Minibinder mutations against the transglycosylase RlpA

The site on the endolytic peptidoglycan transglycosylase RlpA is mostly loop and strand, with a few nonpolar side chains set among arginines, lysines and glycines. A binder has to cover the modest nonpolar surface while accommodating the positive charges and backbone groups around it, which would otherwise interact with water. All structures and effects on binding here are a prediction model's presumably reasonable guesses, not measurements.

Target sequence: MKRLLGACALLSLLAGCASTDVVDPHGYDQTGVASYYGARHQGKRTASGERFDKNSLTAAHRQLPFGTRVKVTNLKNDKSCVVRINDRGPHTRGRLIDLSHEAAEQLGMLKSGTARVRVQALD

Starting binder, 85 residues: VSEEILERLLEALREAKEEGFTPAEQYVAFMNVFKNLAPEEEDDPEAIRELLRVLRRWFGSKEEYEEALEAYREEDPDLYERVLQ

Backbone model:
């Protein structure tokens, strides 16, 4: 346990060279407004370099490390899903997370266009 | 933009307002629903100009409408210029 924490600290320092505002995902728990990607994004490269696939359970976040898995809960209907962070954004004030179309569908938010959500890191 | 789509967009605006979303967030709800319902029109400047006229009537004050326009400019500055030019 202690030896693995030391190695994780070194890797965290190296990851800091990629972004000045990346946060520690451990214990991350925030509420805010979610939206979702439009159809024009299909096949475009995300900030992680991965191609966006609307049918995958992925999301954009401004500060969580790429690869972080988060549970997203729609606070109106209590539906939830797990997404992997693979992109940066949203850049508009007050928005917390942009979801893939599949994630937004599972959360029941396609017709509303937005939802208030709770985002909790799993790792 | 069809009457059916406009009715759904107005419904999304009403729901967002009732939930206490800001004008910027109401804009996001409105445009995300539009992009989902009519992906073939999502970057058509004439369709977007029609939608902005709907938003202008929806927001009771100039300040609220300008907050929504700023959200649009931040999301897609190139399309914003084409629409408002």
């Amino acid at each position: 346990m202690k030896r693995l924490l030391g190695a994780c600290a070194l890797l965290s320092l190296l990851a800091g060279c990629a972004s000045t505002d990346v946060v520690d995902p451990h214990g991350y728990d925030q509420t805010g407004v979610a939206s979702y990607y439009g159809a024009r994004h299909q096949g475009k490269r995300t900030a992680s370099g991965e191609r966006f696939d609307k049918n995958s359970l992925t999301a954009a976040h401004r500060q969580l490390p790429f690869g972080t898995r988060v549970k997203v809960t729609n606070l109106k209907n209590d539906k939830s899903c797990v997404v992997r962070i693979n992109d940066r954004g949203p850049h508009t004030r007050g928005r917390l997370i942009d979801l893939s179309h599949e994630a937004a569908e599972q959360l029941g938010m396609l017709k509303s266009g937005t939802a208030r959500v709770r985002v909790q890191a799993l790792d | 933009v069809s009457e059916e789509i406009l009715e759904r967009l107005l419904e999304a605006l009403r729901e967002a307002k009732e939930e206490g979303f800001t004008p910027a967030e109401q804009y996001v709800a409105f445009m995300n629903v539009f992009k989902n319902l009519a992906p073939e029109e999502e970057d058509d400047p004439e369709a977007i100009r029609e939608l902005l006229r709907v938003l202008r009537r929806w927001f009771g004050s100039k300040e609220e409408y300008e907050e929504a326009l700023e959200a649009y400019r931040e999301e897609d500055p190139d399309l914003y210029e084409r629409v408002l030019q």

In the starting model, binder helix 2 lies against target V33, Y36, R95, H101, G113 and T114, and binder F21, in the preceding loop, rests on target V33, A115 and R116. Acidic binder residues pair with target R40, K76 and R95. All mutations are in the binder. Each mutant is built on and compared with the incumbent, the best design so far.

1. Swap in L9->A and the design ends up a stronger predicted binder. Neither side chain at this helix 1 position holds a contact with the target, so the effect is probably indirect. Binder A12 now meets target S112, and binder E42 hydrogen-bonds to the backbone of target A39 and R40. Binder A29 loses target T114, and binder E75 its hydrogen bond to target T92. This mutant becomes the incumbent.

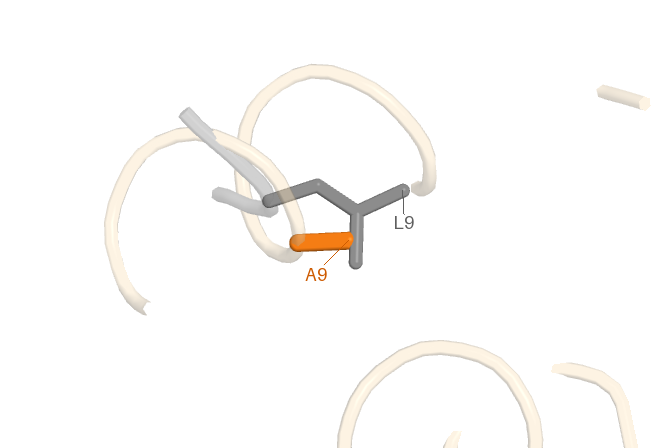
L9->A, with no target residue near enough to draw; close-ups show the old side chain in gray, the new in orange and any target residues in blue. Each close-up shows one of several predicted models, with close polar atoms joined by dashes; only those that persist from model to model count as bonds in the text.

2. The E42->W mutation severely compromises predicted affinity for the target. In the incumbent, this loop glutamate lies against target G38 and R40, hydrogen-bonds to the backbone of A39 and R40, and forms a salt bridge with R40. The mutant cannot be placed reliably, plausibly because a bulky, neutral indole cannot do a carboxylate's work.

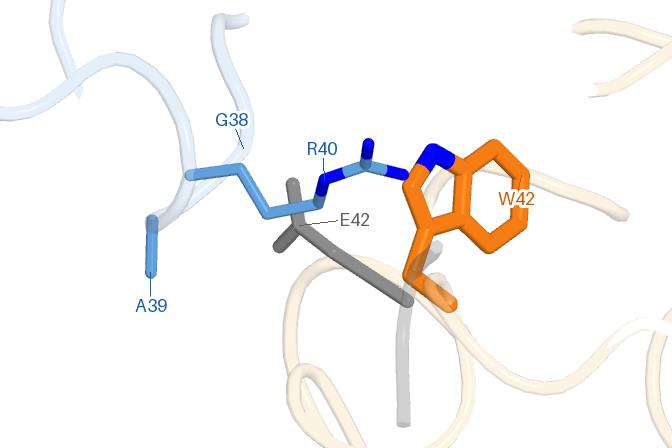
E42->W beside target G38, A39 and R40.

3. Here A29->T is examined, and it diminishes modelled binding. The helix 2 alanine touches target G113, whereas threonine hydrogen-bonds to target T114. Other contacts form with target Y36 and R40, while binder E19 stops packing against target K76. A branched side chain may fit poorly this close to the target loop, despite the new hydrogen bond.

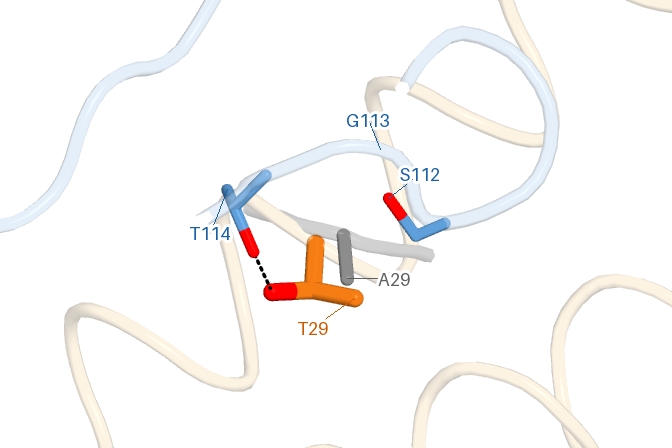
A29->T beside target S112, G113 and T114.

4. Following V28->W, predicted binding is essentially unaltered. This helix 2 valine lies against target R95 and T114. Tryptophan keeps R95 and trades T114 for target T92, while binder N32 loses contact with target Y36. There seems to be room for a large ring, but no net reward.

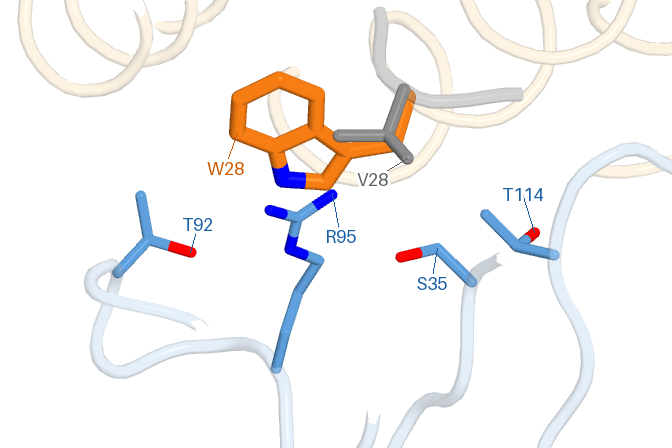
V28->W with target S35, T92, R95 and T114.

5. With F21->M, the design likely ranks alongside the incumbent as a binder. Methionine keeps the ring's contacts with target V33 and A115 and reaches T114 in place of R116, with some rearrangement elsewhere. A flexible hydrophobic chain apparently covers this patch about as well as phenylalanine.

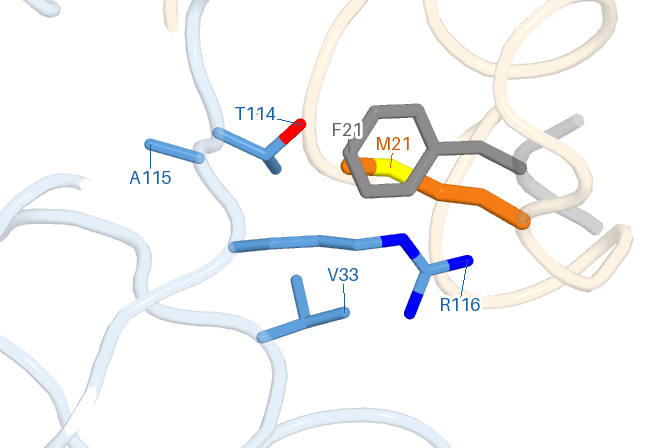
F21->M against target V33, T114, A115 and R116.

6. Swap in N32->A/L84->M and the design is predicted to bind more strongly. On helix 2, alanine gives up the asparagine's hydrogen bond to the backbone of target G113 but still touches G113 and Y36, and binder A29 regains target T114. Position 84, on helix 5, has no lasting target contact before or after. A smaller residue at 32 may let the helix seat better, though neither mutation is tested alone. Both are carried forward.

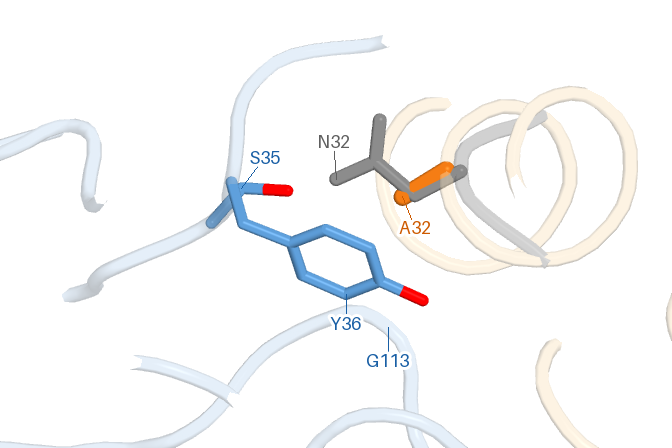
N32->A beside target S35, Y36 and G113.

7. The S61->T mutation spares predicted affinity for the target. Both residues sit in a loop without engaging RlpA, so the extra methyl presumably has little to act on. Binder E75 is no longer close to the like-charged target D98, without evident benefit.

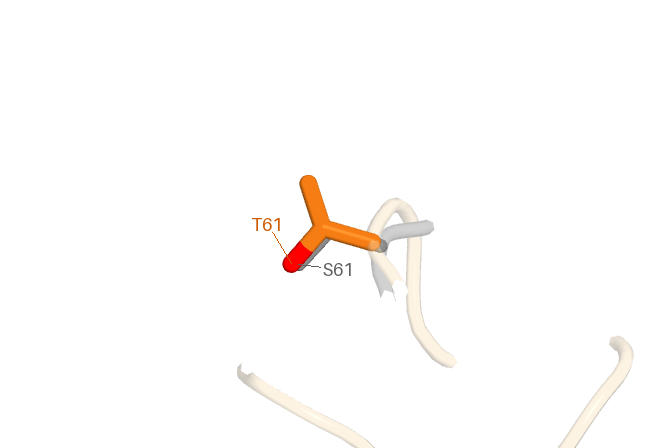
S61->T, with no target residue close enough to draw.

8. Here F21->W/E42->D is examined, and the pair diminishes computed binding. Tryptophan keeps the phenylalanine's partners and adds target T114. Aspartate keeps the salt bridge to target R40 but loses the packing and backbone hydrogen bonds. The binder shifts, gaining contacts with target R93 and G94 while losing others, including binder E19's backbone hydrogen bond to target R116. The larger ring, the shorter acid or both could be responsible.

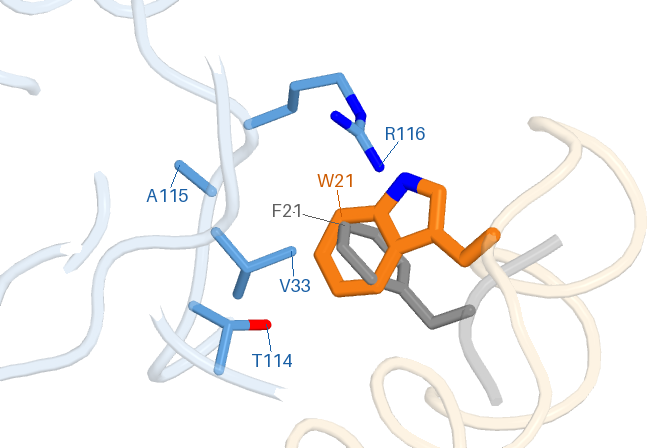
F21->W against target V33, T114, A115 and R116.

9. Following E15->D, modelled binding stays about the same. Neither acid at this helix 1 position makes a persistent target contact in these models, and the shorter side chain preserves the charge.

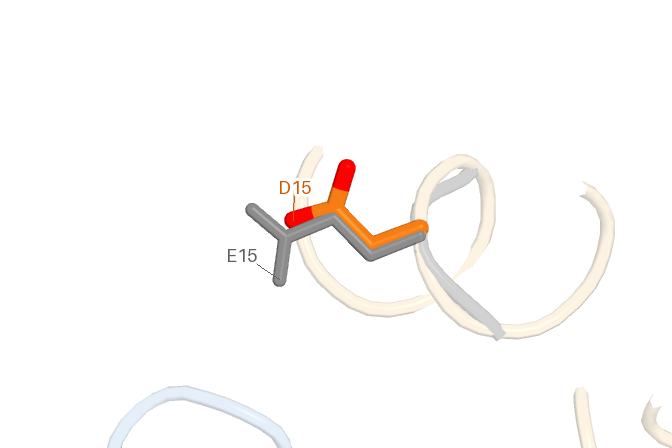
E15->D, with no target residue within drawing range.

10. With E74->S, the binder is expected to rank level with the incumbent. The helix 4 glutamate rests against target T92, which serine only grazes. That packing appears to contribute little.

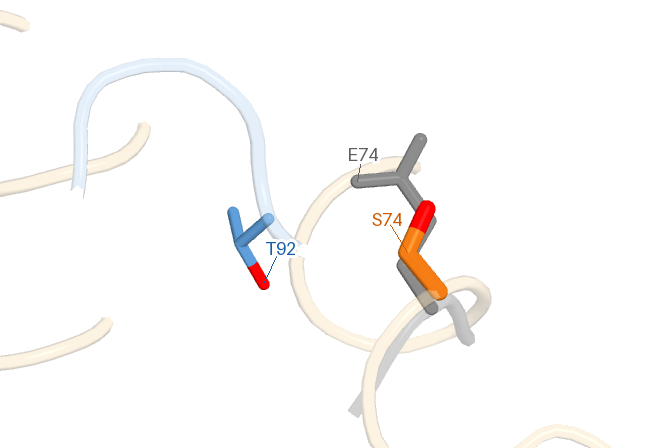
E74->S beside target T92.

11. Swap in E74->F/D76->N and the design ends up a weaker predicted binder. Phenylalanine extends position 74's contact from target T92 to H91 as well, and binder E75 also settles against T92. In the following loop, neutral asparagine drops the aspartate's salt bridge to target R40. Added packing evidently does not ensure a gain, but the cost cannot be assigned to either mutation.

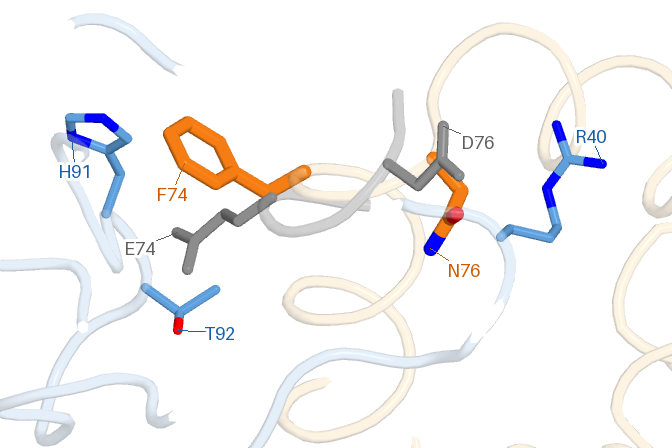
E74->F/D76->N with target R40, H91 and T92.

12. The E75->R mutation sharply reduces predicted affinity. This helix 4 glutamate forms a salt bridge with target R95 while lying near the acidic target D98. Arginine might seem a good partner for D98, yet the model finds no dependable binding arrangement. A likely reason is that the pairing with R95 matters more, and charge reversal turns it into repulsion.

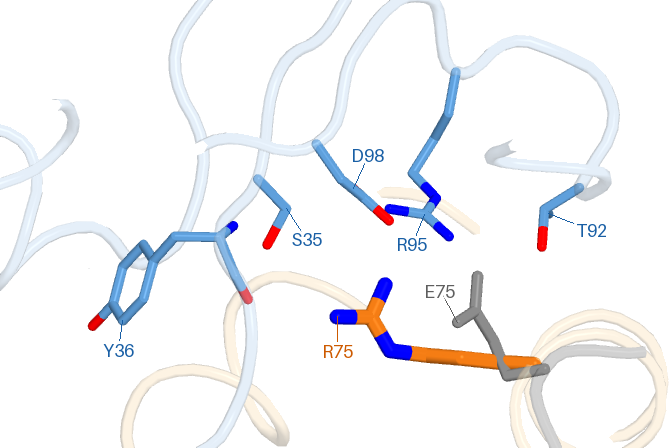
E75->R among target S35, Y36, T92, R95 and D98.

13. Here N36->V/D43->Q is examined, and modelled binding is greatly diminished. In the incumbent, binder N36 on helix 2 lies against target Y36 and hydrogen-bonds to target H101, while binder loop residue D43 only brushes target R40. The mutant's placement is too uncertain to read contacts from. Valine's inability to make that hydrogen bond is a plausible cause, but removing the charge at 43 may contribute.

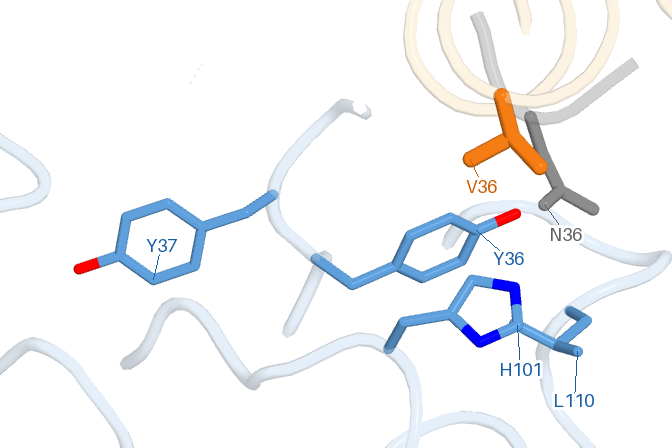
N36->V with target Y36, Y37, H101 and L110.

14. Following E74->R, predicted binding is about unchanged. Arginine only skims target H91 and T92, where glutamate packed against T92. The charge reversal that is so costly at neighbouring position 75 is tolerated here, probably because binder E74 has no salt bridge to the target to lose.

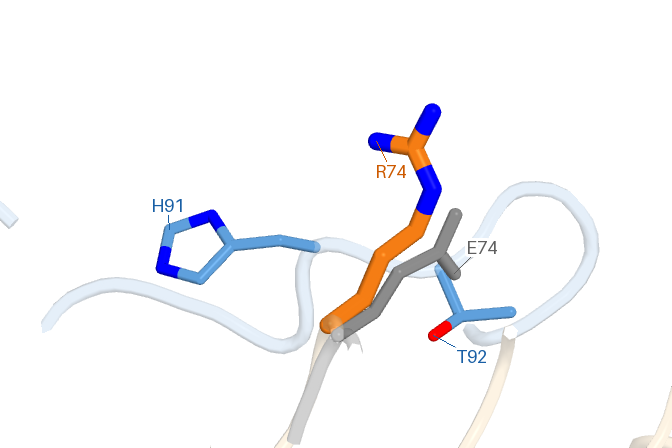
E74->R beside target H91 and T92.

15. With V28->Q/N36->I, the design likely ranks far below the incumbent as a binder. Glutamine keeps target R95 but loses T114. Isoleucine touches target Y36, A39 and H101 but cannot hydrogen-bond to the histidine, and a new salt bridge from binder E15 to target K76 does not compensate. Both mutants with a branched nonpolar residue at binder position 36 fare badly, which suggests a need for asparagine's polar group, although each carries a second mutation.

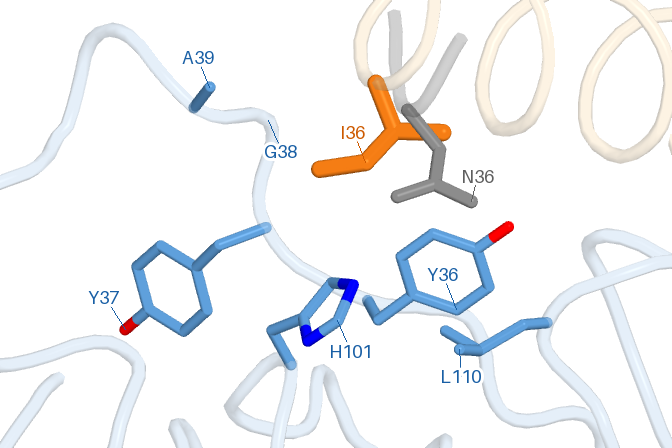
N36->I with target Y36, A39, H101 and their neighbours.

16. Swap in E25->Q/D76->Y and the design is predicted to bind much like the incumbent. Position 25, on helix 2, exchanges packing against target V33 for a hydrogen bond to the backbone of target G94. Tyrosine at 76 loses the salt bridge to target R40 and finds no lasting replacement. Either that bridge is dispensable or other changes offset its loss.

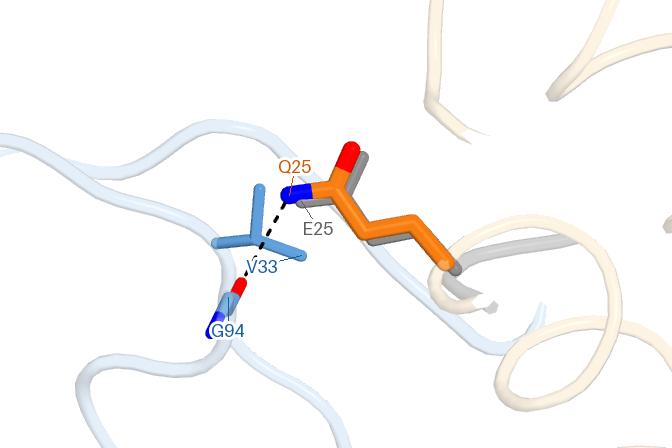
E25->Q beside target V33 and G94.

17. The Y72->F mutation boosts predicted affinity for the target. It removes a hydroxyl from a helix 4 residue that holds no target contact in either form. Elsewhere, binder E15 gains a salt bridge to target K76. Altered packing within the binder is one possibility, but the contacts do not establish the cause. This mutant becomes the incumbent.

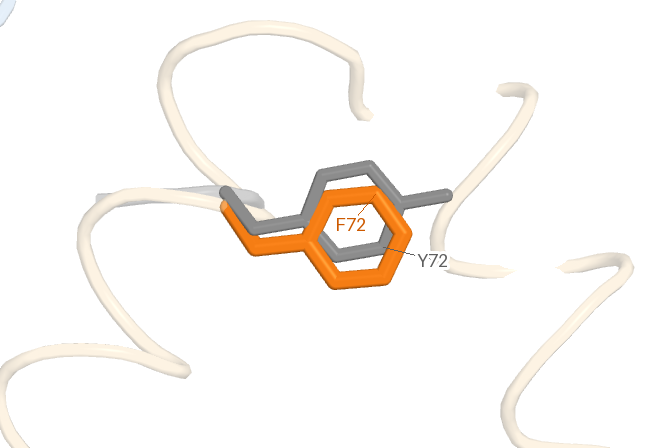
Y72->F, with no target residue near enough to show.

18. Here F21->E is examined, and it weakens computed binding. Glutamate hydrogen-bonds to target T114 but abandons the ring's packing against target V33, A115 and R116. Binder E19 also loses its packing against target K76 and its backbone hydrogen bond to R116. Since methionine is tolerated here, the patch seems to need nonpolar cover more than an aromatic ring as such.

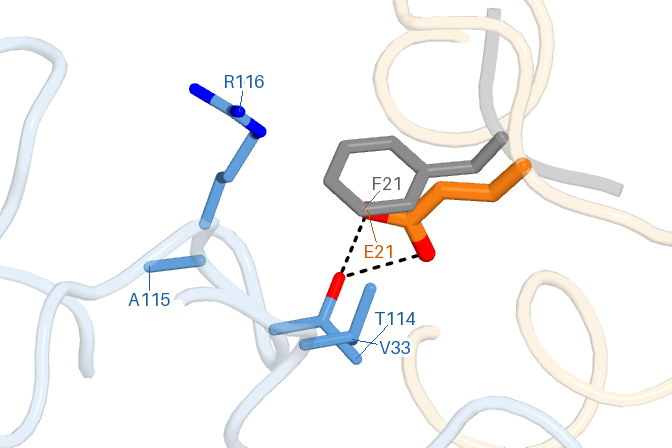
F21->E against target V33, T114, A115 and R116.

19. With E15->N, the binder likely ranks on a par with the incumbent. Asparagine gives up the salt bridge to target K76, while binder P39 comes against target A39 and binder E75 is no longer close to target D98. The bridge thus appears to be worth little, making it a doubtful explanation for the gain in mutant 17.

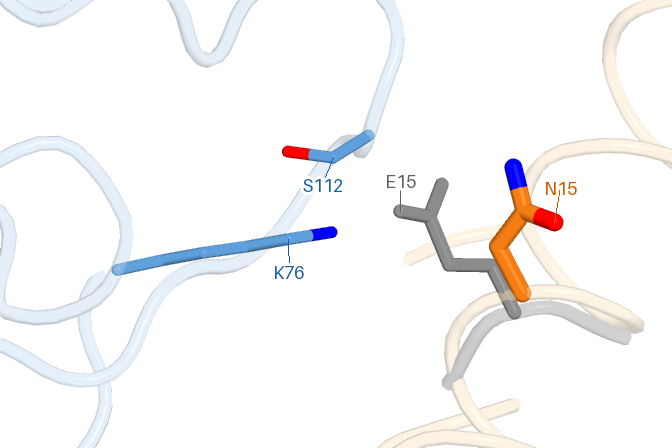
E15->N beside target K76 and S112.

The best design overall is mutant 17, which carries L9->A/N32->A/Y72->F/L84->M. It ranks far above the starting design in predicted binding, and its interface is modelled with confidence.

Final sequence: VSEEILERALEALREAKEEGFTPAEQYVAFMAVFKNLAPEEEDDPEAIRELLRVLRRWFGSKEEYEEALEAFREEDPDLYERVMQ

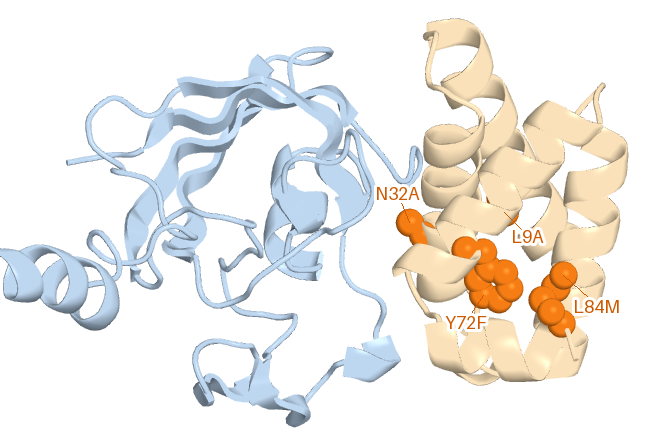
The final complex, with the target in pale blue, the binder in pale orange and the side chains that differ from the start as orange spheres.

Against this site, the predictions favor compact, mostly nonpolar packing supported by a few well-placed polar groups. Binder position 21 suits phenylalanine or methionine over target V33 and A115. Along helix 2, position 28 accepts valine or tryptophan against target R95, and small residues seem to suit the approach to target G113 and T114: alanine outperforms threonine at 29, and alanine at 32 is part of a favorable pair.

The polar residues to keep are binder E42, at the backbone of target A39 and R40, and binder E75, paired with target R95. Binder N36, hydrogen-bonded to target H101, probably belongs with them, though its evidence comes from double mutants. Binder positions 15, 61 and 74 tolerate the single mutations tried, while alanine at 9 and phenylalanine at 72 help without steady target contact, so positions off the interface deserve attention too. The predictions disfavor an acid at 21, tryptophan at 42, a positive charge at 75 and, less certainly, a branched nonpolar side chain at 36.